Client: An arginine on one of the target's helices meets several consecutive residues of my nanobody's CDR3 loop. The target is a helix-turn-helix domain-containing protein from Aeromicrobium.

Its sequence is: MTAPKPRNPDAITLAEAAQLLGLSQIRVTRLRREGLLTRLDGYPSYSRSDVQAFIDNPWINGRQAALVLGVSHNRVCQLAQDEKIPVHQTASGHRVYRLQQLQVVANARRVRLRGERI

The starting nanobody is: QVQLVESGGGLVQPGGSLRLSCAASGSIFRINFYGWYRQAPGKQRELVAHILSDGSTDYADSVKGRFTISRDNAKNTVYLQMNSLKPEDTAVYYCNEIHFNLDADFDDPNSVYYSWGQGTQVTVSS

Consultant: That is target R27, with each chain numbered sequentially rather than by an antibody scheme. All structures and binding outcomes here are computer predictions, not measurements.

Binder residues 102 to 106 gather around R27, with F106 nestled among target side chains including L36, H94 and V96. Binder F33, F100 and V112 cover a patch formed by target Q64, L67 and V68, while CDR2 faces target Q103 and R110. Each variant is compared with the template, the best design so far.

Client: What does L to T at position 102 do?

Consultant: Predicted binding is reduced. In CDR3, L102 rests against target P58 and hydrogen-bonds through its backbone to R27. The variant cannot be placed reliably, so it is only an inference that the smaller, more polar threonine fills this spot poorly.

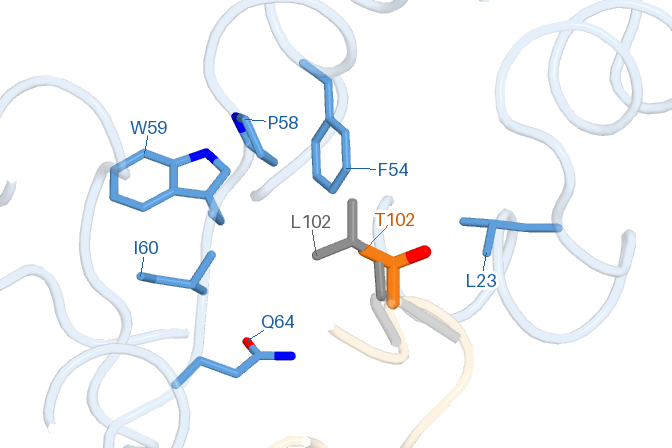
L to T at position 102 near target L23, F54 and P58, with the old side chain gray, the new one orange and target residues blue. Here and below, any dashes link polar atoms that lie close in one sampled model; the text counts only contacts that most of the models share.

Client: And D to K at position 103?

Consultant: The predicted effect is negative. Binder D103 lies against target L23 and R27 and hydrogen-bonds to both the side chain and backbone of S24. Lysine could forfeit those bonds and repel R27, although the variant's pose is too uncertain to confirm that.

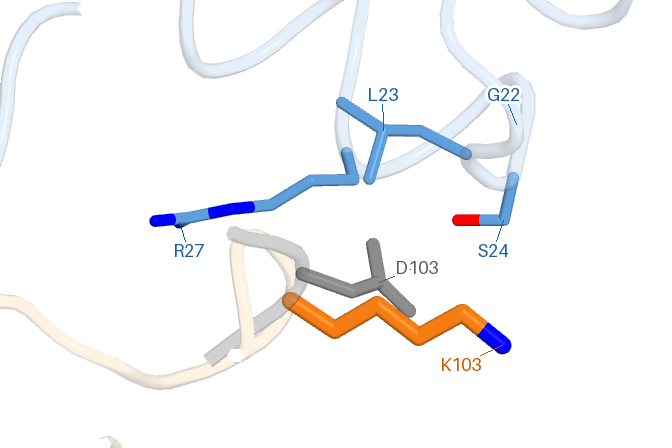
D to K at position 103, with target L23, S24 and R27.

Client: What about D to S at position 107?

Consultant: The modelled interface deteriorates. Binder D107 only grazes target R63 and H94, and the serine variant has no dependable pose. The contacts do not explain the loss, though a negative charge may be useful near R63.

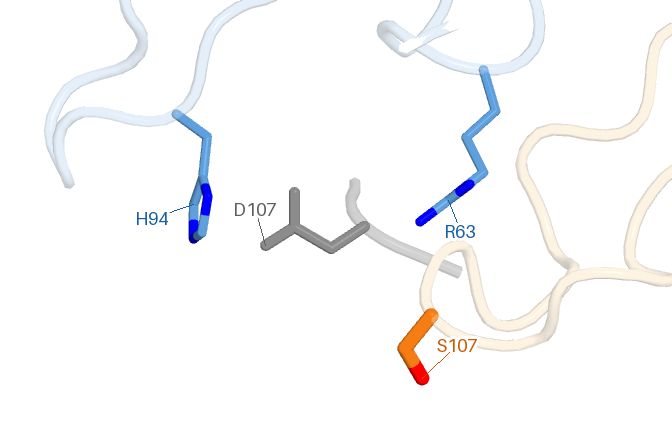
D to S at position 107, overlaid on the earlier pose beside target R63 and H94.

Client: How does Y to F at position 114 fare?

Consultant: Predicted binding is essentially unchanged, so the template stays. Binder Y114 just brushes target L67, and phenylalanine makes no consistent contact. Binder F33 also loses its packing on L67, at little apparent cost.

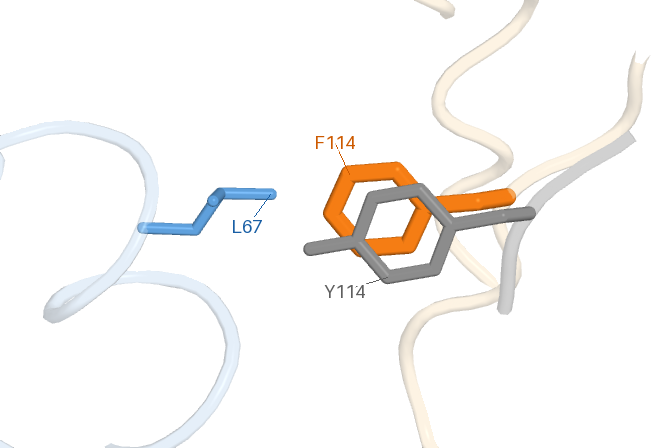
Y to F at position 114, beside target L67.

Client: In CDR2, what happens with L to K at position 52?

Consultant: This is expected to enhance affinity greatly, and the variant becomes the template. Binder L52 hardly reaches target R110. Lysine puts a positive charge near that arginine, which is normally unfavorable, and binder F100 loses contact with target I60. These changes do not account for the gain.

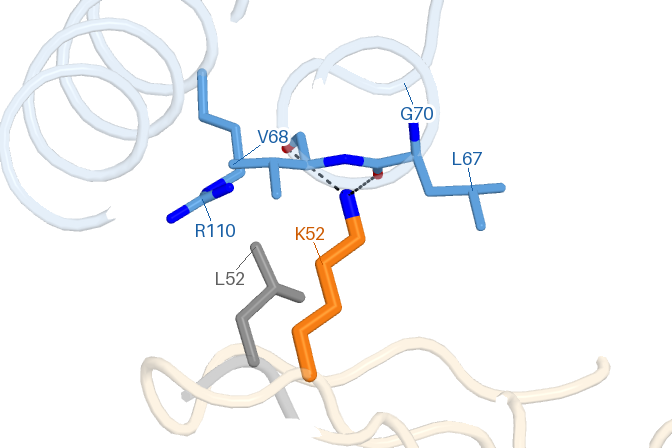
L to K at position 52, with target L67, V68, G70 and R110.

Client: And S to Y at position 56?

Consultant: The modelled interface improves, and Y56 joins K52 in the template. With K52 present, binder S56 has only marginal contact with target R110, whereas tyrosine packs against it. An aromatic ring offers a broad surface for arginine to lie on, which plausibly explains the benefit.

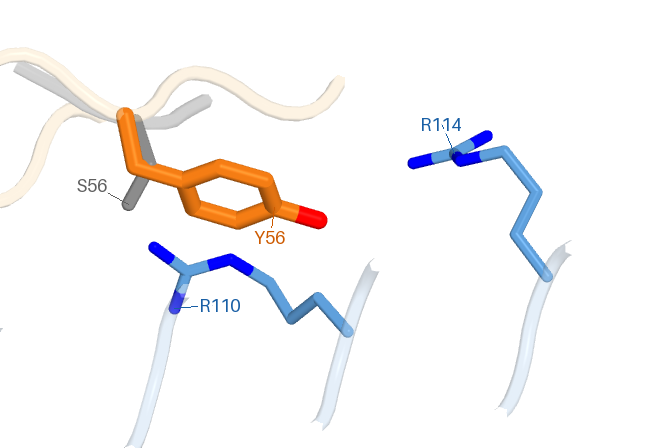
S to Y at position 56, near target R110 and R114.

Client: What follows from L to P at position 102?

Consultant: The predicted effect is strongly negative. Proline contacts target L23, giving up leucine's packing on P58 and backbone bond to R27. Binder I28 gains target L21, but F100 loses target V68 and D103 loses its bond to the S24 backbone. Proline's constrained backbone probably distorts the loop.

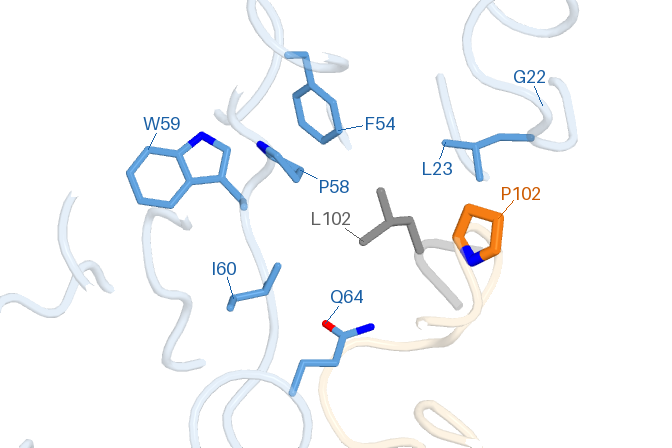
L to P at position 102, with target L23, F54 and P58.

Client: Suppose F to G at position 100 comes with L to I at position 102?

Consultant: Predicted binding is sharply reduced. In the template, F100 covers target Q64, L67 and V68, and L102 meets P58; the variant has no trustworthy placement. Removing the ring and moving leucine's branch point could both spoil packing, so neither substitution can be blamed alone.

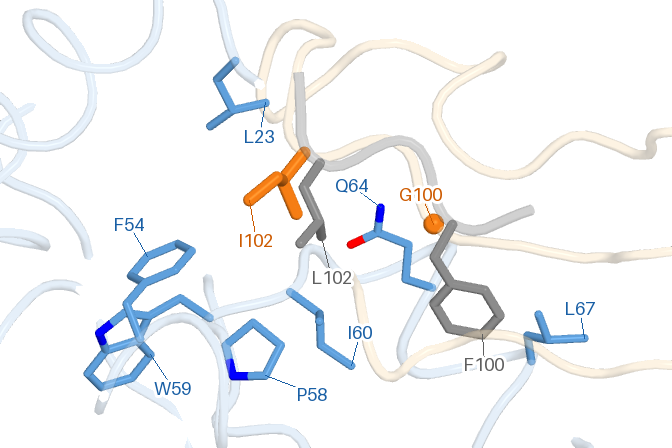
F to G at position 100 and L to I at position 102, with target P58, Q64 and L67.

Client: What about A to D at position 104 with S to E at position 111?

Consultant: The modelled interface deteriorates badly. Binder A104 has a backbone bond to target R27, which aspartate scarcely touches. Binder S111 hydrogen-bonds to target N61 and Q64, whereas glutamate merely rests against N61. Binder F33 and F100 also lose target L67, though I98 picks it up. The larger, charged side chains may fit poorly, but their effects cannot be separated.

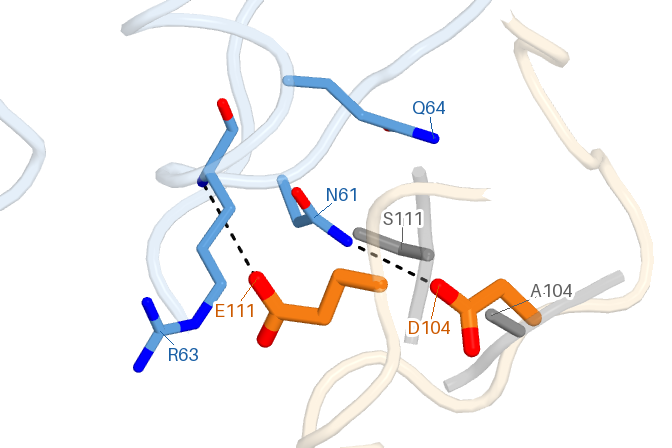
A to D at position 104 and S to E at position 111, with target N61, R63 and Q64.

Client: And S to E at position 111 with V to Y at position 112?

Consultant: That pair is expected to reduce affinity greatly. The hydrogen bonds of binder S111 and the packing of V112 on target Q64 and L67 disappear, and neither replacement keeps a stable contact. The nanobody shifts, with F33 moving from target L67 to L99 and Q103. Both variants containing E111 fare poorly, but neither isolates it.

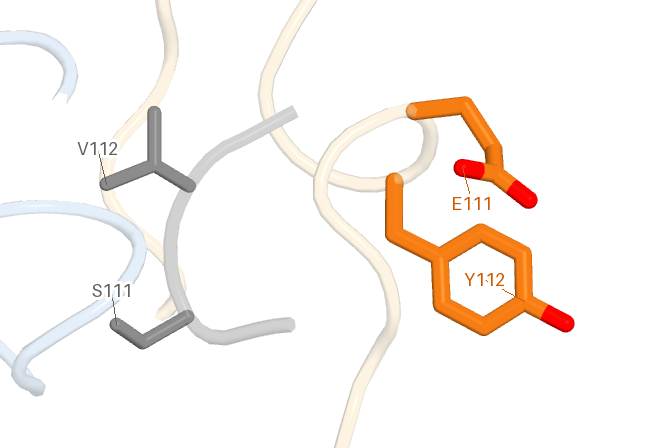
S to E at position 111 and V to Y at position 112, with the old binder overlaid on the new pose.

Client: What does D to H at position 54 do?

Consultant: Predicted binding is much reduced. In CDR2, D54 touches target Q103 and forms a salt bridge with R110 in this template. Histidine packs on Q100 and Q103 but loses the bridge, the likely cost. Binder K52 is also no longer close to R110, and F106 loses target L31.

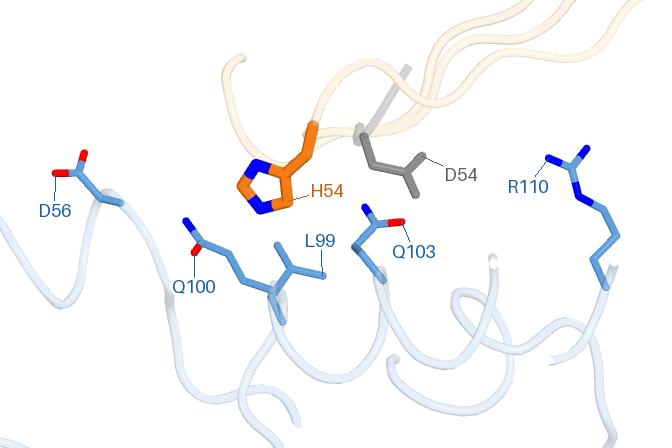
D to H at position 54, with target Q100, Q103 and R110.

Client: How about N to G at position 101?

Consultant: There is a large negative predicted effect. Binder N101 bonds through its backbone to target Q64, which glycine only skims. The pose moves: L102 gains target F54, while D103 loses L23 and both bonds to S24. Glycine's flexibility may unsettle the loop, showing how a side chain can matter even where the backbone makes the contact.

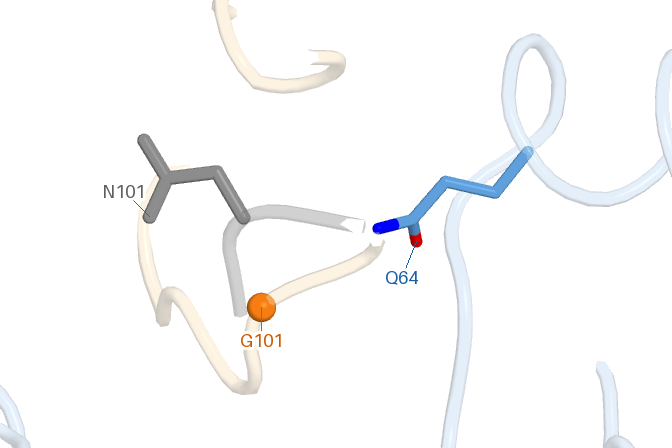
N to G at position 101, beside target Q64.

Client: And S to D at position 53?

Consultant: The modelled interface deteriorates markedly. Both serine and aspartate hydrogen-bond to target Q103, and binder F100 even gains target I60, so the contacts offer no explanation. Placing a charge near the hydrophobic target L99 is one possible penalty.

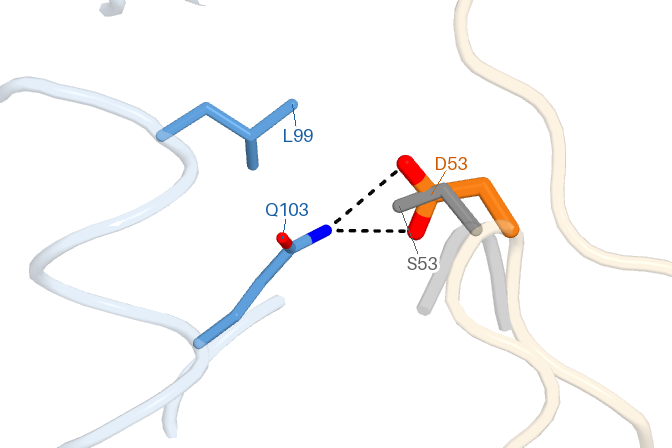
S to D at position 53, with target L99 and Q103.

Client: What comes of I to N at position 28 together with D to N at position 103?

Consultant: Predicted binding is improved, and both substitutions enter the template. In CDR1, either residue at position 28 only brushes target L21. Binder N103 keeps aspartate's contact with L23 and its bonds to S24, as a similarly shaped amide can, but stops packing on R27. Binder R30 gains a hydrogen bond to the backbone of target I55. The pair alone does not reveal which substitution helps.

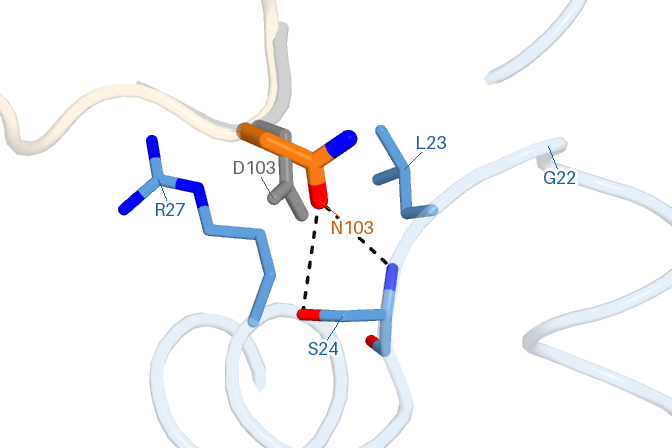
D to N at position 103, with target L23, S24 and R27.

Client: Then what about N to D at position 103, keeping N28?

Consultant: The predicted effect is about neutral, and the template retains N103. Aspartate restores packing on target R27 and preserves the L23 and S24 contacts. Shape and hydrogen bonding seem to matter more here than negative charge. This also points tentatively to N28 for the preceding gain, although its own contacts do not show why.

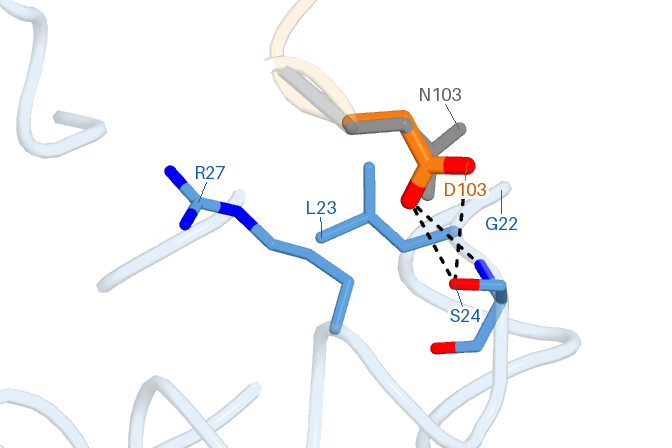
N to D at position 103, beside target L23, S24 and R27.

Client: How does V to D at position 112 fare?

Consultant: It is expected to reduce affinity severely. Valine sits against target Q64 and L67, whereas aspartate finds no lasting contact. The nanobody repositions, its R30 trading the I55 bond for a salt bridge with target D56, while I31 loses target L99 and F33 loses L67. A carboxylate probably cannot replace a nonpolar surface against leucine.

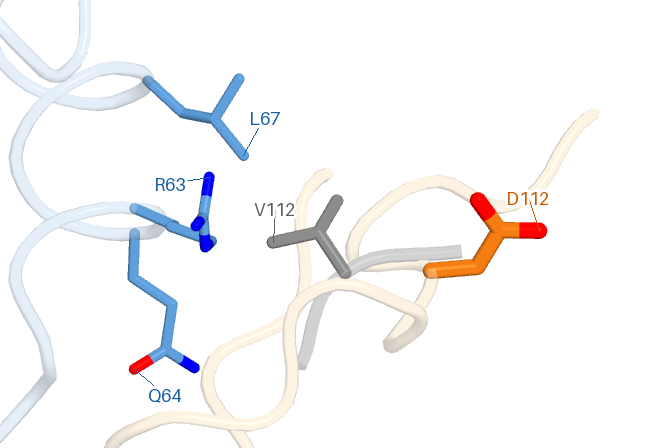
V to D at position 112, with target R63, Q64 and L67.

Client: What does D to H at position 54 do in the current template?

Consultant: Predicted binding is again reduced, though less steeply. Histidine keeps the contact with target Q103 but loses the R110 salt bridge. Binder F106 loses target R27 and L31, while D107 gains a backbone bond to R63. A loss in both backgrounds supports the inference that the bridge matters.

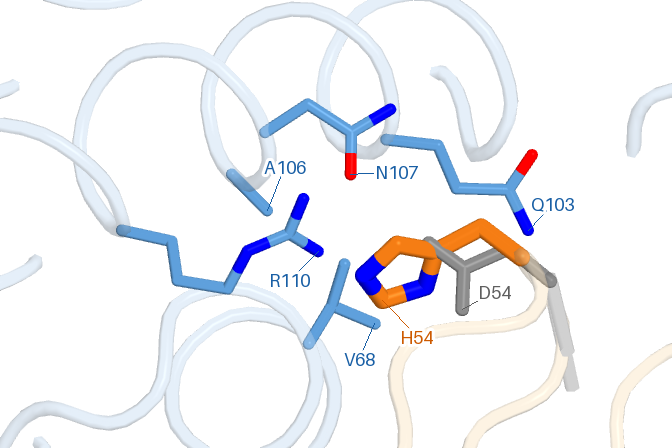
D to H at position 54, with target Q103, N107 and R110.

Client: And A to V at position 104 with D to E at position 105?

Consultant: Predicted binding is roughly unchanged, so neither is carried forward. Valine preserves the backbone bond to target R27. Binder D105 forms salt bridges with target R27 and R30 and a backbone bond to N61; glutamate keeps only the bridge to R30. The binder's own R30 also loses its bond to target I55. The contacts leave it unclear why these losses are tolerated.

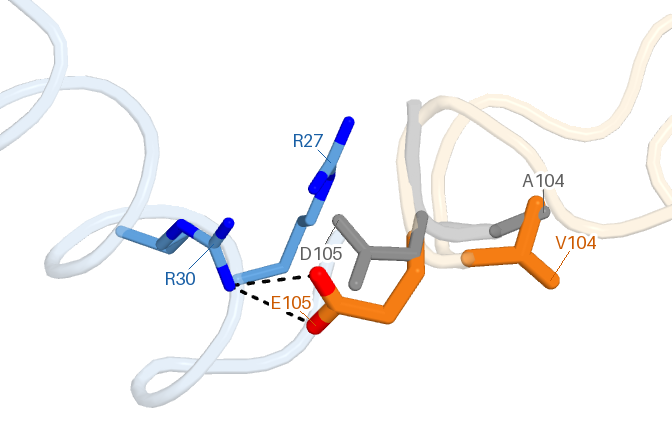
A to V at position 104 and D to E at position 105, with target R27 and R30.

Client: Which design comes out best overall?

Consultant: The one combining I to N at position 28, L to K at position 52, S to Y at position 56 and D to N at position 103. Its predicted binding is greatly improved over the start, and its interface is modelled with confidence. Here binder K52 also hydrogen-bonds to the backbone of target L67, a possible reason for lysine's benefit.

Its sequence is: QVQLVESGGGLVQPGGSLRLSCAASGSNFRINFYGWYRQAPGKQRELVAHIKSDGYTDYADSVKGRFTISRDNAKNTVYLQMNSLKPEDTAVYYCNEIHFNLNADFDDPNSVYYSWGQGTQVTVSS

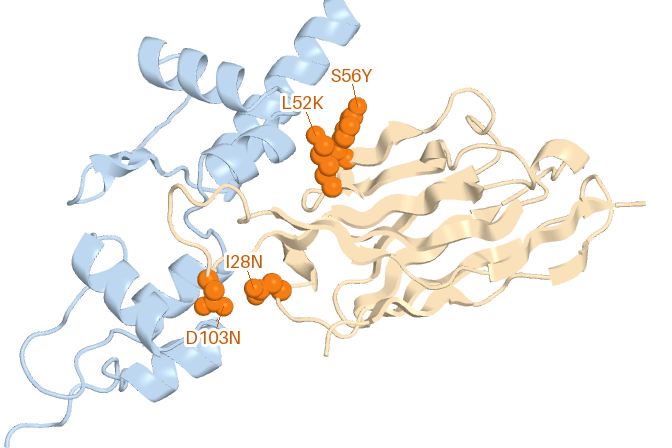
The whole final complex, with the target pale blue, the binder pale orange and side chains that differ from the start as orange spheres.

Client: So what does this target want from a binder?

Consultant: The predictions favor nonpolar coverage of the target's Q64, L67 and V68 patch by F33, F100 and V112, with I31 and L102 against target P58. Binder F106 packs extensively, though no variant tests it. Elsewhere in CDR3, they favor N or D at 103 for target S24, an acid at 105 facing the arginines, and retaining N101, D107 and the small, hydrogen-bonding S111. In CDR2, they favor lysine at 52, neutral serine at 53, and aspartate at 54 with tyrosine at 56 to engage target R110.

They argue against glycine at 101, proline or threonine at 102, lysine at 103, aspartate at 53 or 112, and histidine at 54. Glycine at 100 and glutamate at 111 also look risky, though that evidence comes only from paired substitutions.